# Mutating an antibody Fv against Avd

The target is Avd, a diversity-generating retroelement protein from candidate phyla bacteria, and the sequence here may cover just one domain. The site comprises two helical stretches, the short loop between them and a patch near the N-terminus.

Target sequence: MERAEVPILKKTIELYKTYYNFLELFPKKDKYALGAKCEEYIIAVLELLLETSYLPKEAKRPILLAANNKFETLKIFIRVLRELKILDQKKYLTLQTTIQEIGRMFGGWIKTL

Starting Fv: VH: DVQLQESGPSLVKPSQTLSLTCSVTGDFLSRALWSWIRKFPGNRLEYMGYVLRSGYTYYNPSLKSRISITRDTSKNQYYLDLNSVTTEDTATYYCANLYHGYWGQGTLVTVSA VL: DIVLTQSPATLSVTPGNSVSLSCRASQSIEDELHWYQQKSHESPRLLIKYASTRESGIPSRFRGRGRGTRFRLSINSVETEDFGMYFCQQYYSRNVTFGGGTKLEIK

Co-folded model of the target and the binder:
């Protein structure tokens, strides 16, 4: 049986890979500013998800909530990248597809804790 | 391969502090609950607590005022201090990673005048 | 604290026969139950994680089942090497607890 951590980790890694490729194309100013911040937040979500993997179930909830909070902040930053036209609409929608899947996974997992 | 090994005294006098060391080889378990468990005469197992790599600890409430678990990440070791022991603390003490199921051999500690 | 009650305390079996060991939790722990074997003078050996997942190297004759408050470990065609103590352990609460154990012995 697949533990709840595995699907969300897989999707968050997918998000990171897609974002990494788009980040390469950012203007230098943005790459090292909001672009780097978004990358940092994706990595922080991955690190927090890994922290839950070995904990007793009751101990997972605070860490999962922290991961979700960072993920919600990331969603805002990605929207700002579109609004500043650093991400075009096509790249933004590609990220949004994966972001929405991850969001549903967070919501579902948190409800079971 | 991961191995855990307990070391420390086998005899402790009442009112003294029981101090044990767990040495971990194989460095597989850097993100783990580094635990102490004891087995009383009569085969009853009691979870004592854990320390994380970060130094964060959790202690069994029944031991909270007497127990301290610490670690030295440079030596890949972690430690148990149990204060004010009585003959009721006579047990076989194990270090363990319960998530991965790796246990040391156990060390019998007798508390006797 | 979550109390795990194992039964029977002792189970006598002739090699080749099958047995089932019981563990009951005082509250739902979903599937967060692990099974250990401990032979004399050895450390505990993890057999089953999360009620039903066998660890690497554990023979298929060991099967775990259950969810909620009721769990069982089955051993089909018991071999002489299987005799010893069996403990259940919940991994649901921060305060991990163990069952009192079942001694599996030769009949």

Numbering runs sequentially along each chain, without an antibody scheme. The structures are modelled, so read every effect on binding as a prediction, not a measurement. Each variant is built on and compared with the running best, initially the starting Fv.

## 1. Heavy Y99I + light Y50F

My guess is that heavy Y99I + light Y50F greatly weakens predicted binding. Heavy Tyr99 normally rests against target Ser53 and Tyr54, and light Tyr50 against target Arg3. The variant gives up an aromatic ring and a hydroxyl, but it has no reliable modelled placement, and I cannot separate the two losses.

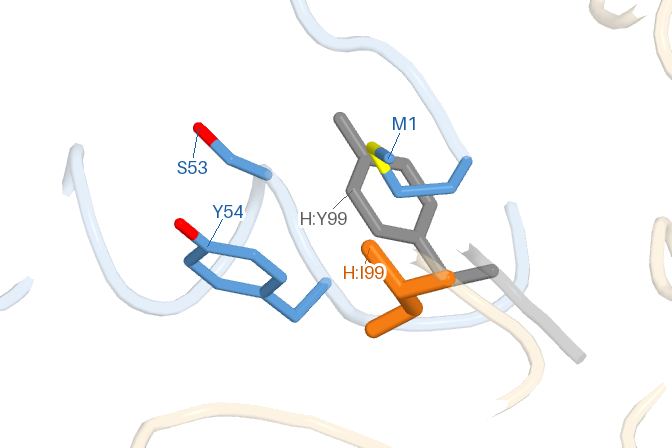
Heavy Y99I, with the old side chain gray, the new one orange, and target Met1, Ser53 and Tyr54 blue. These views use one predicted model apiece and draw its polar contacts as dashes; the description keeps to bonds found in a majority of the models.

## 2. Light D31E + Y92I + S93R + R94N

With light D31E + Y92I + S93R + R94N, this binder is predicted to grip the target far worse. Originally, light Asp31 pairs with target Arg3, while light Tyr92 and Arg94 make backbone hydrogen bonds along target Lys57 and Glu58. No trustworthy pose emerges, perhaps because rewriting adjacent CDR-L3 residues disturbs that backbone match.

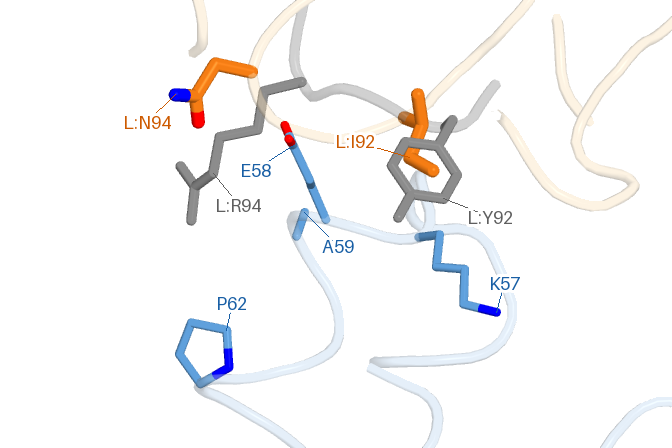
Light R94N and Y92I, overlaid on the earlier pose, beside target Lys57, Glu58, Ala59 and Pro62.

## 3. Heavy A32G

Variant heavy A32G behaves as a compromised binder in the prediction. Alanine and glycine both merely graze target Tyr54, so the contacts do not explain the drop. Glycine may make CDR-H1 more flexible and costlier to order.

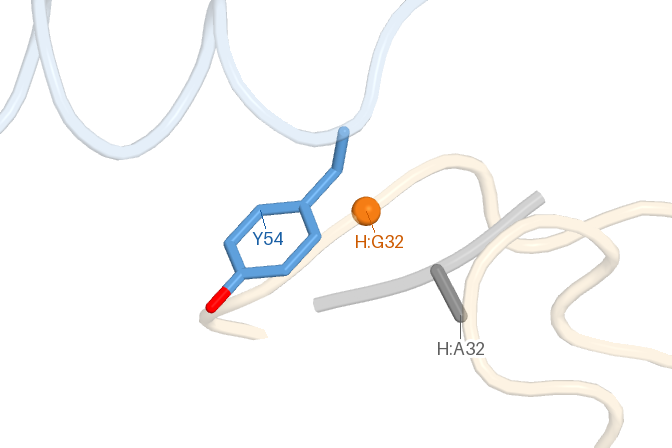
Heavy A32G beside target Tyr54.

## 4. Light Y91L

I expect light Y91L to weaken binding severely. Light Tyr91 lies against target Tyr54, Leu55 and Pro56, hydrogen bonds to the backbone of that Tyr54, and pairs backbone to backbone with target Lys57. Leucine has neither the flat ring nor the hydroxyl, which may be why the variant cannot be placed reliably.

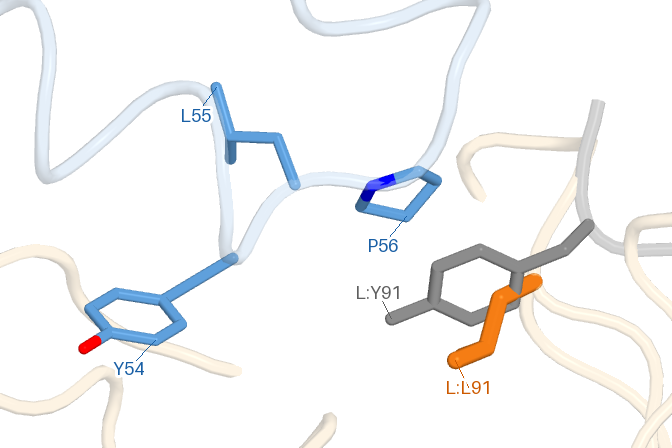
Light Y91L with target Tyr54, Leu55 and Pro56.

## 5. Heavy L33A + light E30D

With heavy L33A + light E30D, the modelled grip is worse. Heavy Leu33 covers target Tyr54 and Pro56, whereas alanine only brushes target Tyr54 and Leu55. Light Asp30 keeps the salt bridge to target Lys57 but loses glutamate's packing. CDR-H2 shifts its contacts toward target Glu51 and Leu55. I suspect the lost hydrophobic bulk, though neither mutation is isolated.

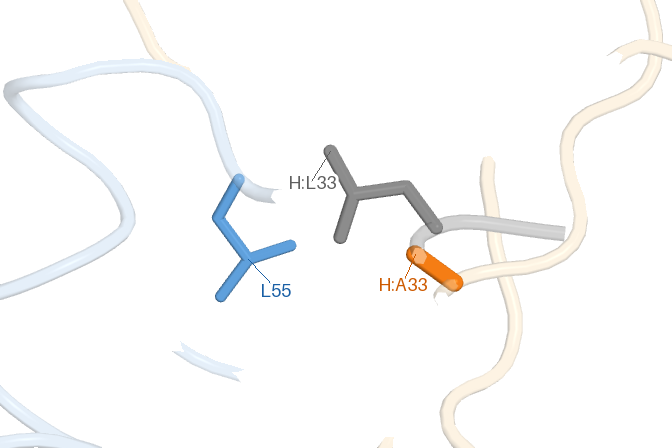
Heavy L33A near target Leu55, with the old binder superimposed on the new pose.

## 6. Heavy L33K

Variant heavy L33K is predicted to be a badly compromised binder. Its pose is too uncertain to interpret, but leucine's place against target Tyr54 and Pro56 suggests a reason: lysine would bring a charge into a largely nonpolar contact, where shedding water is expensive.

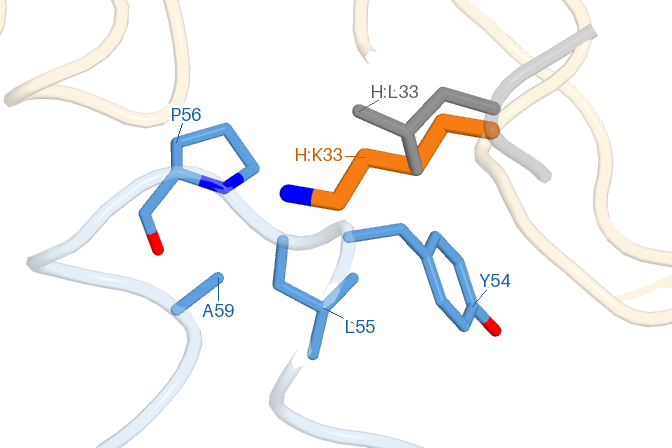
Heavy L33K, overlaid on the earlier pose, with target Tyr54, Leu55, Pro56 and Ala59.

## 7. Heavy A32V + light E30D + Y91R + Y92V

My prediction is that heavy A32V + light E30D + Y91R + Y92V sharply weakens binding. The light tyrosines normally line the target from Tyr54 to Glu58, and the variant finds no dependable pose. Losing the light Tyr91 ring is a plausible cause, given variant 4, but the other mutations may contribute.

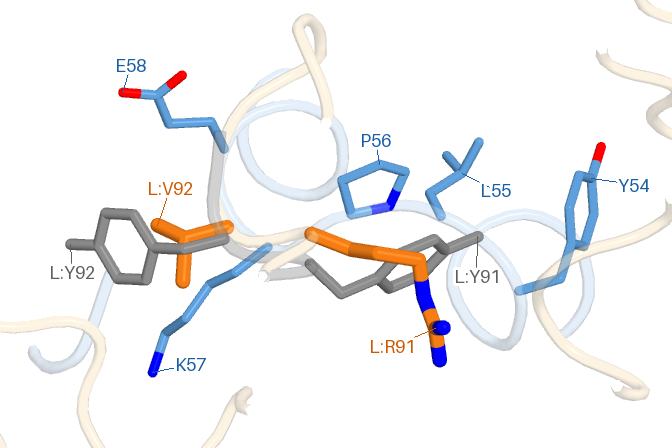
Light Y91R and Y92V, overlaid on the earlier pose, along target Tyr54 through Glu58.

## 8. Heavy R31Y + light E30R

With heavy R31Y + light E30R, this binder is expected to grip worse. Heavy position 31 leaves target Tyr54 for Leu50 and Glu47, hydrogen bonding to the latter, and nearby packing rearranges. Light Arg30 replaces a salt bridge with a positive charge beside target Lys57. That repulsion may outweigh whatever the new tyrosine offers.

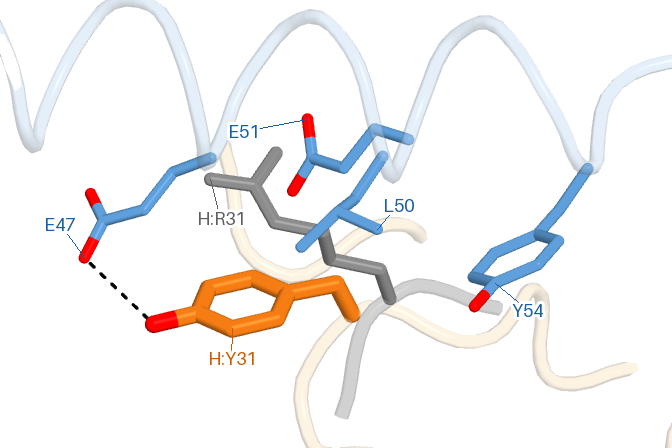
Heavy R31Y with target Glu47, Leu50, Glu51 and Tyr54, the old binder superimposed on the new pose.

## 9. Light Y91W + Y92N

Variant light Y91W + Y92N models as a weaker binder. Tryptophan still meets target Leu55 and Pro56, but asparagine only skims Pro56, and the hydrogen bonds from both positions to the target backbone disappear. CDR-H2 gains some packing, apparently too little to compensate. An aromatic ring at light 91 seems insufficient to hold this arrangement together.

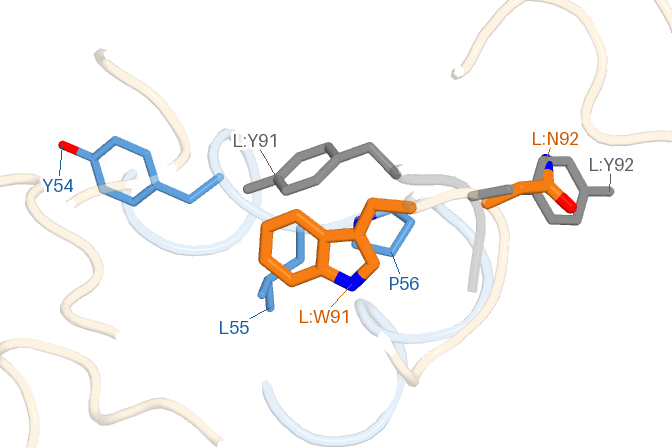
Light Y91W and Y92N with target Tyr54, Leu55 and Pro56, the old binder superimposed on the new pose.

## 10. Heavy A32M

My guess is that heavy A32M strengthens predicted binding. Where alanine hardly reaches target Tyr54, methionine lies along the target helix at Glu47, Leu50, Glu51 and Tyr54. Its long, flexible side chain probably fills unused space.

The neighbours adjust too. Heavy Leu29 picks up target Leu50, and heavy Leu33 and Tyr50 meet target Leu55. Heavy Leu33 leaves target Pro56, while heavy Arg31 and Leu52 leave target Tyr54. This becomes the running best.

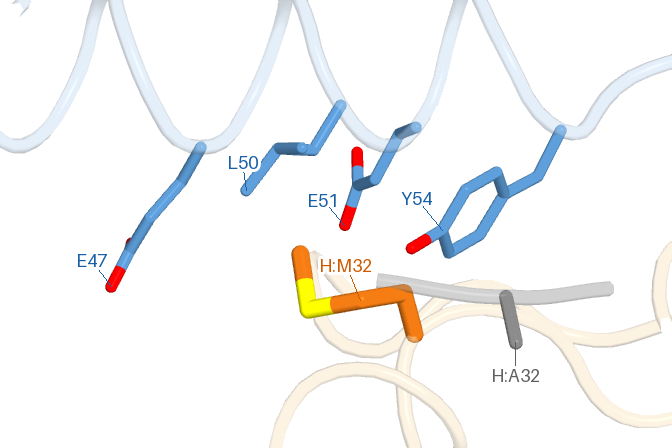
Heavy A32M with target Glu47, Leu50, Glu51 and Tyr54, the old binder superimposed on the new pose.

## 11. Heavy Y99I

With heavy Y99I, now on the Met32 background, the computed grip is worse. Isoleucine keeps contact with target Tyr54 but not Ser53, and heavy Met32 loses target Glu47. The broad ring probably fits this end of the helix better than a branched side chain, which is consistent with variant 1.

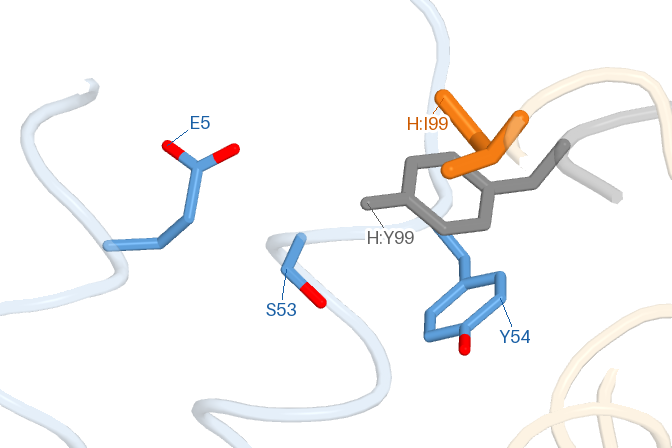
Heavy Y99I with target Glu5, Ser53 and Tyr54.

## 12. Heavy L33G + light D31N + T53N + R94K

Variant heavy L33G + light D31N + T53N + R94K behaves as a poorer binder in the model. Glycine abandons target Tyr54 and Leu55, and neutral light Asn31 loses the salt bridge to target Arg3. Either loss could explain the result. Light Lys94 settles against target Glu58 and Ala59, while light position 53 has no lasting contact before or after.

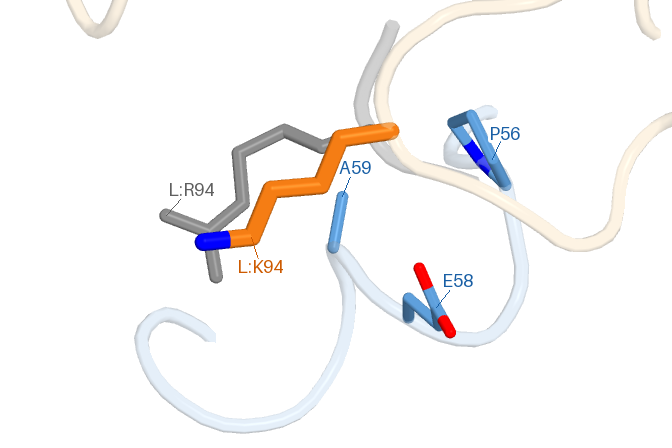
Light R94K with target Pro56, Glu58 and Ala59.

## 13. Heavy T57I + light E30D + R94K + V96T

I expect heavy T57I + light E30D + R94K + V96T to strengthen binding. Light Asp30 retains the salt bridge to target Lys57, and light Lys94 lies against target Glu58 and Ala59, where arginine offers only a backbone hydrogen bond in the preceding design. Heavy Ile57 and light Thr96 make no persistent contact, and heavy Leu33 loses target Leu55.

The contacts give no clear explanation, and E30D and R94K also occur in losing variants, so the credit stays with the set. All four enter the running best.

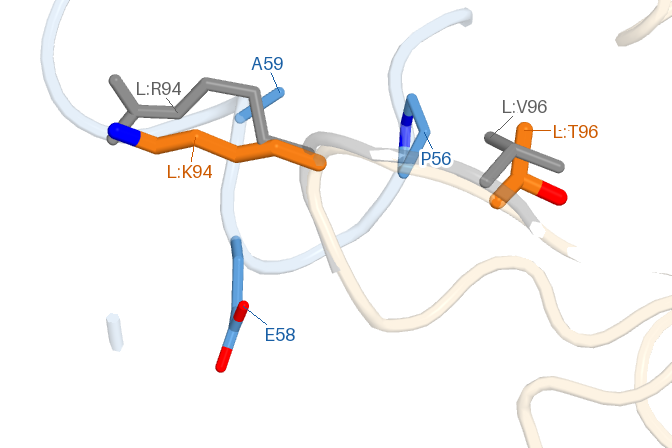
Light R94K and V96T with target Pro56, Glu58 and Ala59.

## 14. Heavy S54Y

With heavy S54Y, this binder is predicted to grip about the same. Serine hydrogen bonds to target Glu51. Tyrosine instead bonds to target Glu47 and spreads over Glu47, Leu48 and Glu51. Meanwhile, heavy Leu29 loses target Leu50, and heavy His100 loses a hydrogen bond to target Tyr54. The trade looks even, and serine stays.

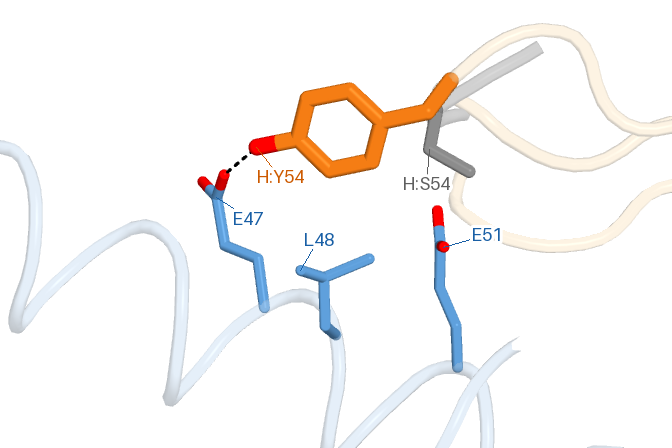
Heavy S54Y with target Glu47, Leu48 and Glu51.

## 15. Heavy L52A + G101A

Variant heavy L52A + G101A models as an improved binder. Heavy Leu52 touches target Glu51, Leu55 and Ile63, while alanine keeps only Glu51. Heavy Tyr50 and Tyr56 now reach target Pro56 and Ala59, respectively. Heavy Met32 loses target Glu47, heavy Tyr99 loses target Ser53, and heavy Arg53 drops a backbone hydrogen bond to target Glu51.

Less bulk may let CDR-H2 settle differently, or heavy Ala101, which like glycine makes no steady contact, may stiffen CDR-H3. Both mutations carry forward.

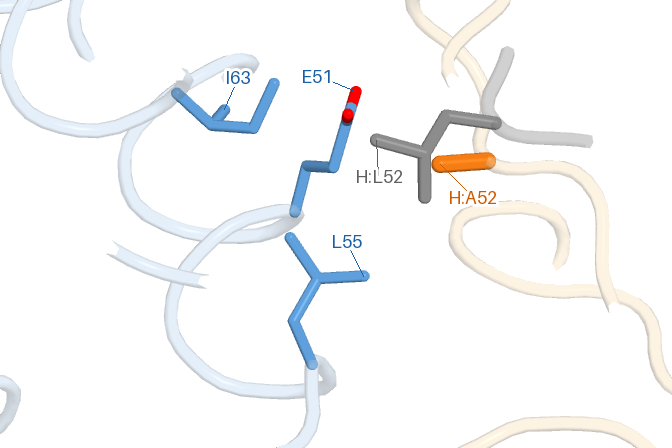
Heavy L52A with target Glu51, Leu55 and Ile63.

## 16. Heavy Y56H + light R54L

My prediction is that heavy Y56H + light R54L leaves binding about unchanged. Histidine keeps tyrosine's contact with target Ile63 but lets go of Leu55 and Ala59, and heavy Tyr50 loses target Pro56. Light position 54 stays off the interface. The contacts do not explain why these losses are tolerated, and neither mutation is kept.

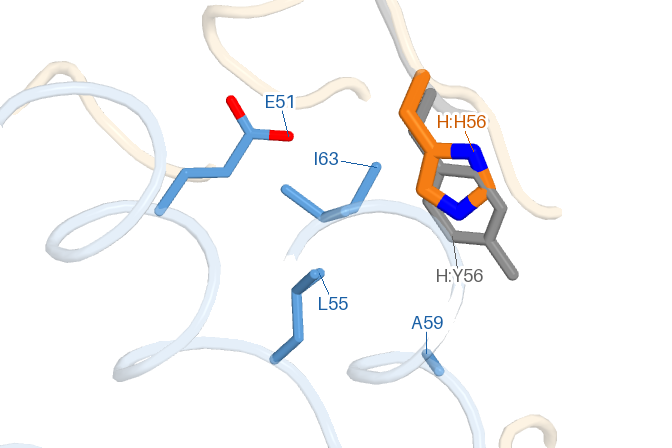
Heavy Y56H with target Glu51, Leu55, Ala59 and Ile63.

## What this target wants from a binder

The overall best is variant 15, carrying heavy A32M + L52A + T57I + G101A and light E30D + R94K + V96T. It is predicted to bind far better than the start, with a confidently modelled interface.

Final Fv: VH: DVQLQESGPSLVKPSQTLSLTCSVTGDFLSRMLWSWIRKFPGNRLEYMGYVARSGYIYYNPSLKSRISITRDTSKNQYYLDLNSVTTEDTATYYCANLYHAYWGQGTLVTVSA VL: DIVLTQSPATLSVTPGNSVSLSCRASQSIDDELHWYQQKSHESPRLLIKYASTRESGIPSRFRGRGRGTRFRLSINSVETEDFGMYFCQQYYSKNTTFGGGTKLEIK

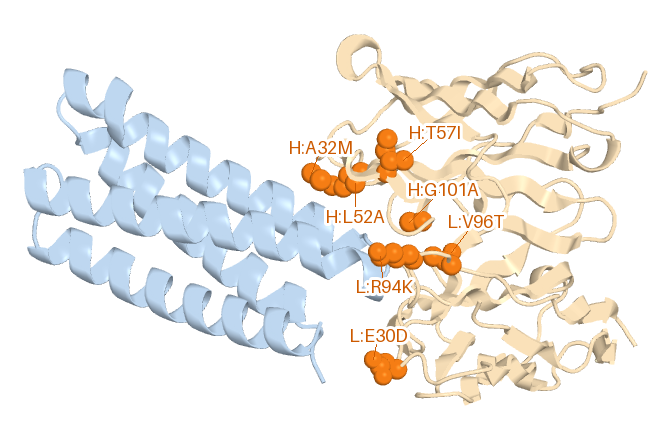
The final complex, with the target pale blue, the binder pale orange and side chains that differ from the start as orange spheres.

The predictions favor a hydrophobic enclosure around target Tyr54: a long, flexible methionine at heavy 32, leucine at heavy 33 and tyrosine at heavy 99, joined by heavy Leu98. Along the adjoining loop, they favor light Tyr91, with both ring and hydroxyl, and a CDR-L3 in which Tyr92 and Lys94 maintain backbone hydrogen bonds at target Lys57 and Glu58.

Around this core, the favored design matches charges: light Asp30 with target Lys57, light Asp31 and Glu32 with target Arg3, and heavy Arg53 with target Glu47. CDR-H2 appears more forgiving, accepting serine or tyrosine at heavy 54 and, alongside other mutations, alanine at heavy 52 and histidine at heavy 56.

The predictions argue against glycine at heavy 32, lysine at heavy 33, isoleucine at heavy 99 and replacing light Tyr91. On evidence from combined mutations only, they also discourage shrinking heavy Leu33, neutralizing light Asp31 or placing a positive charge opposite target Lys57.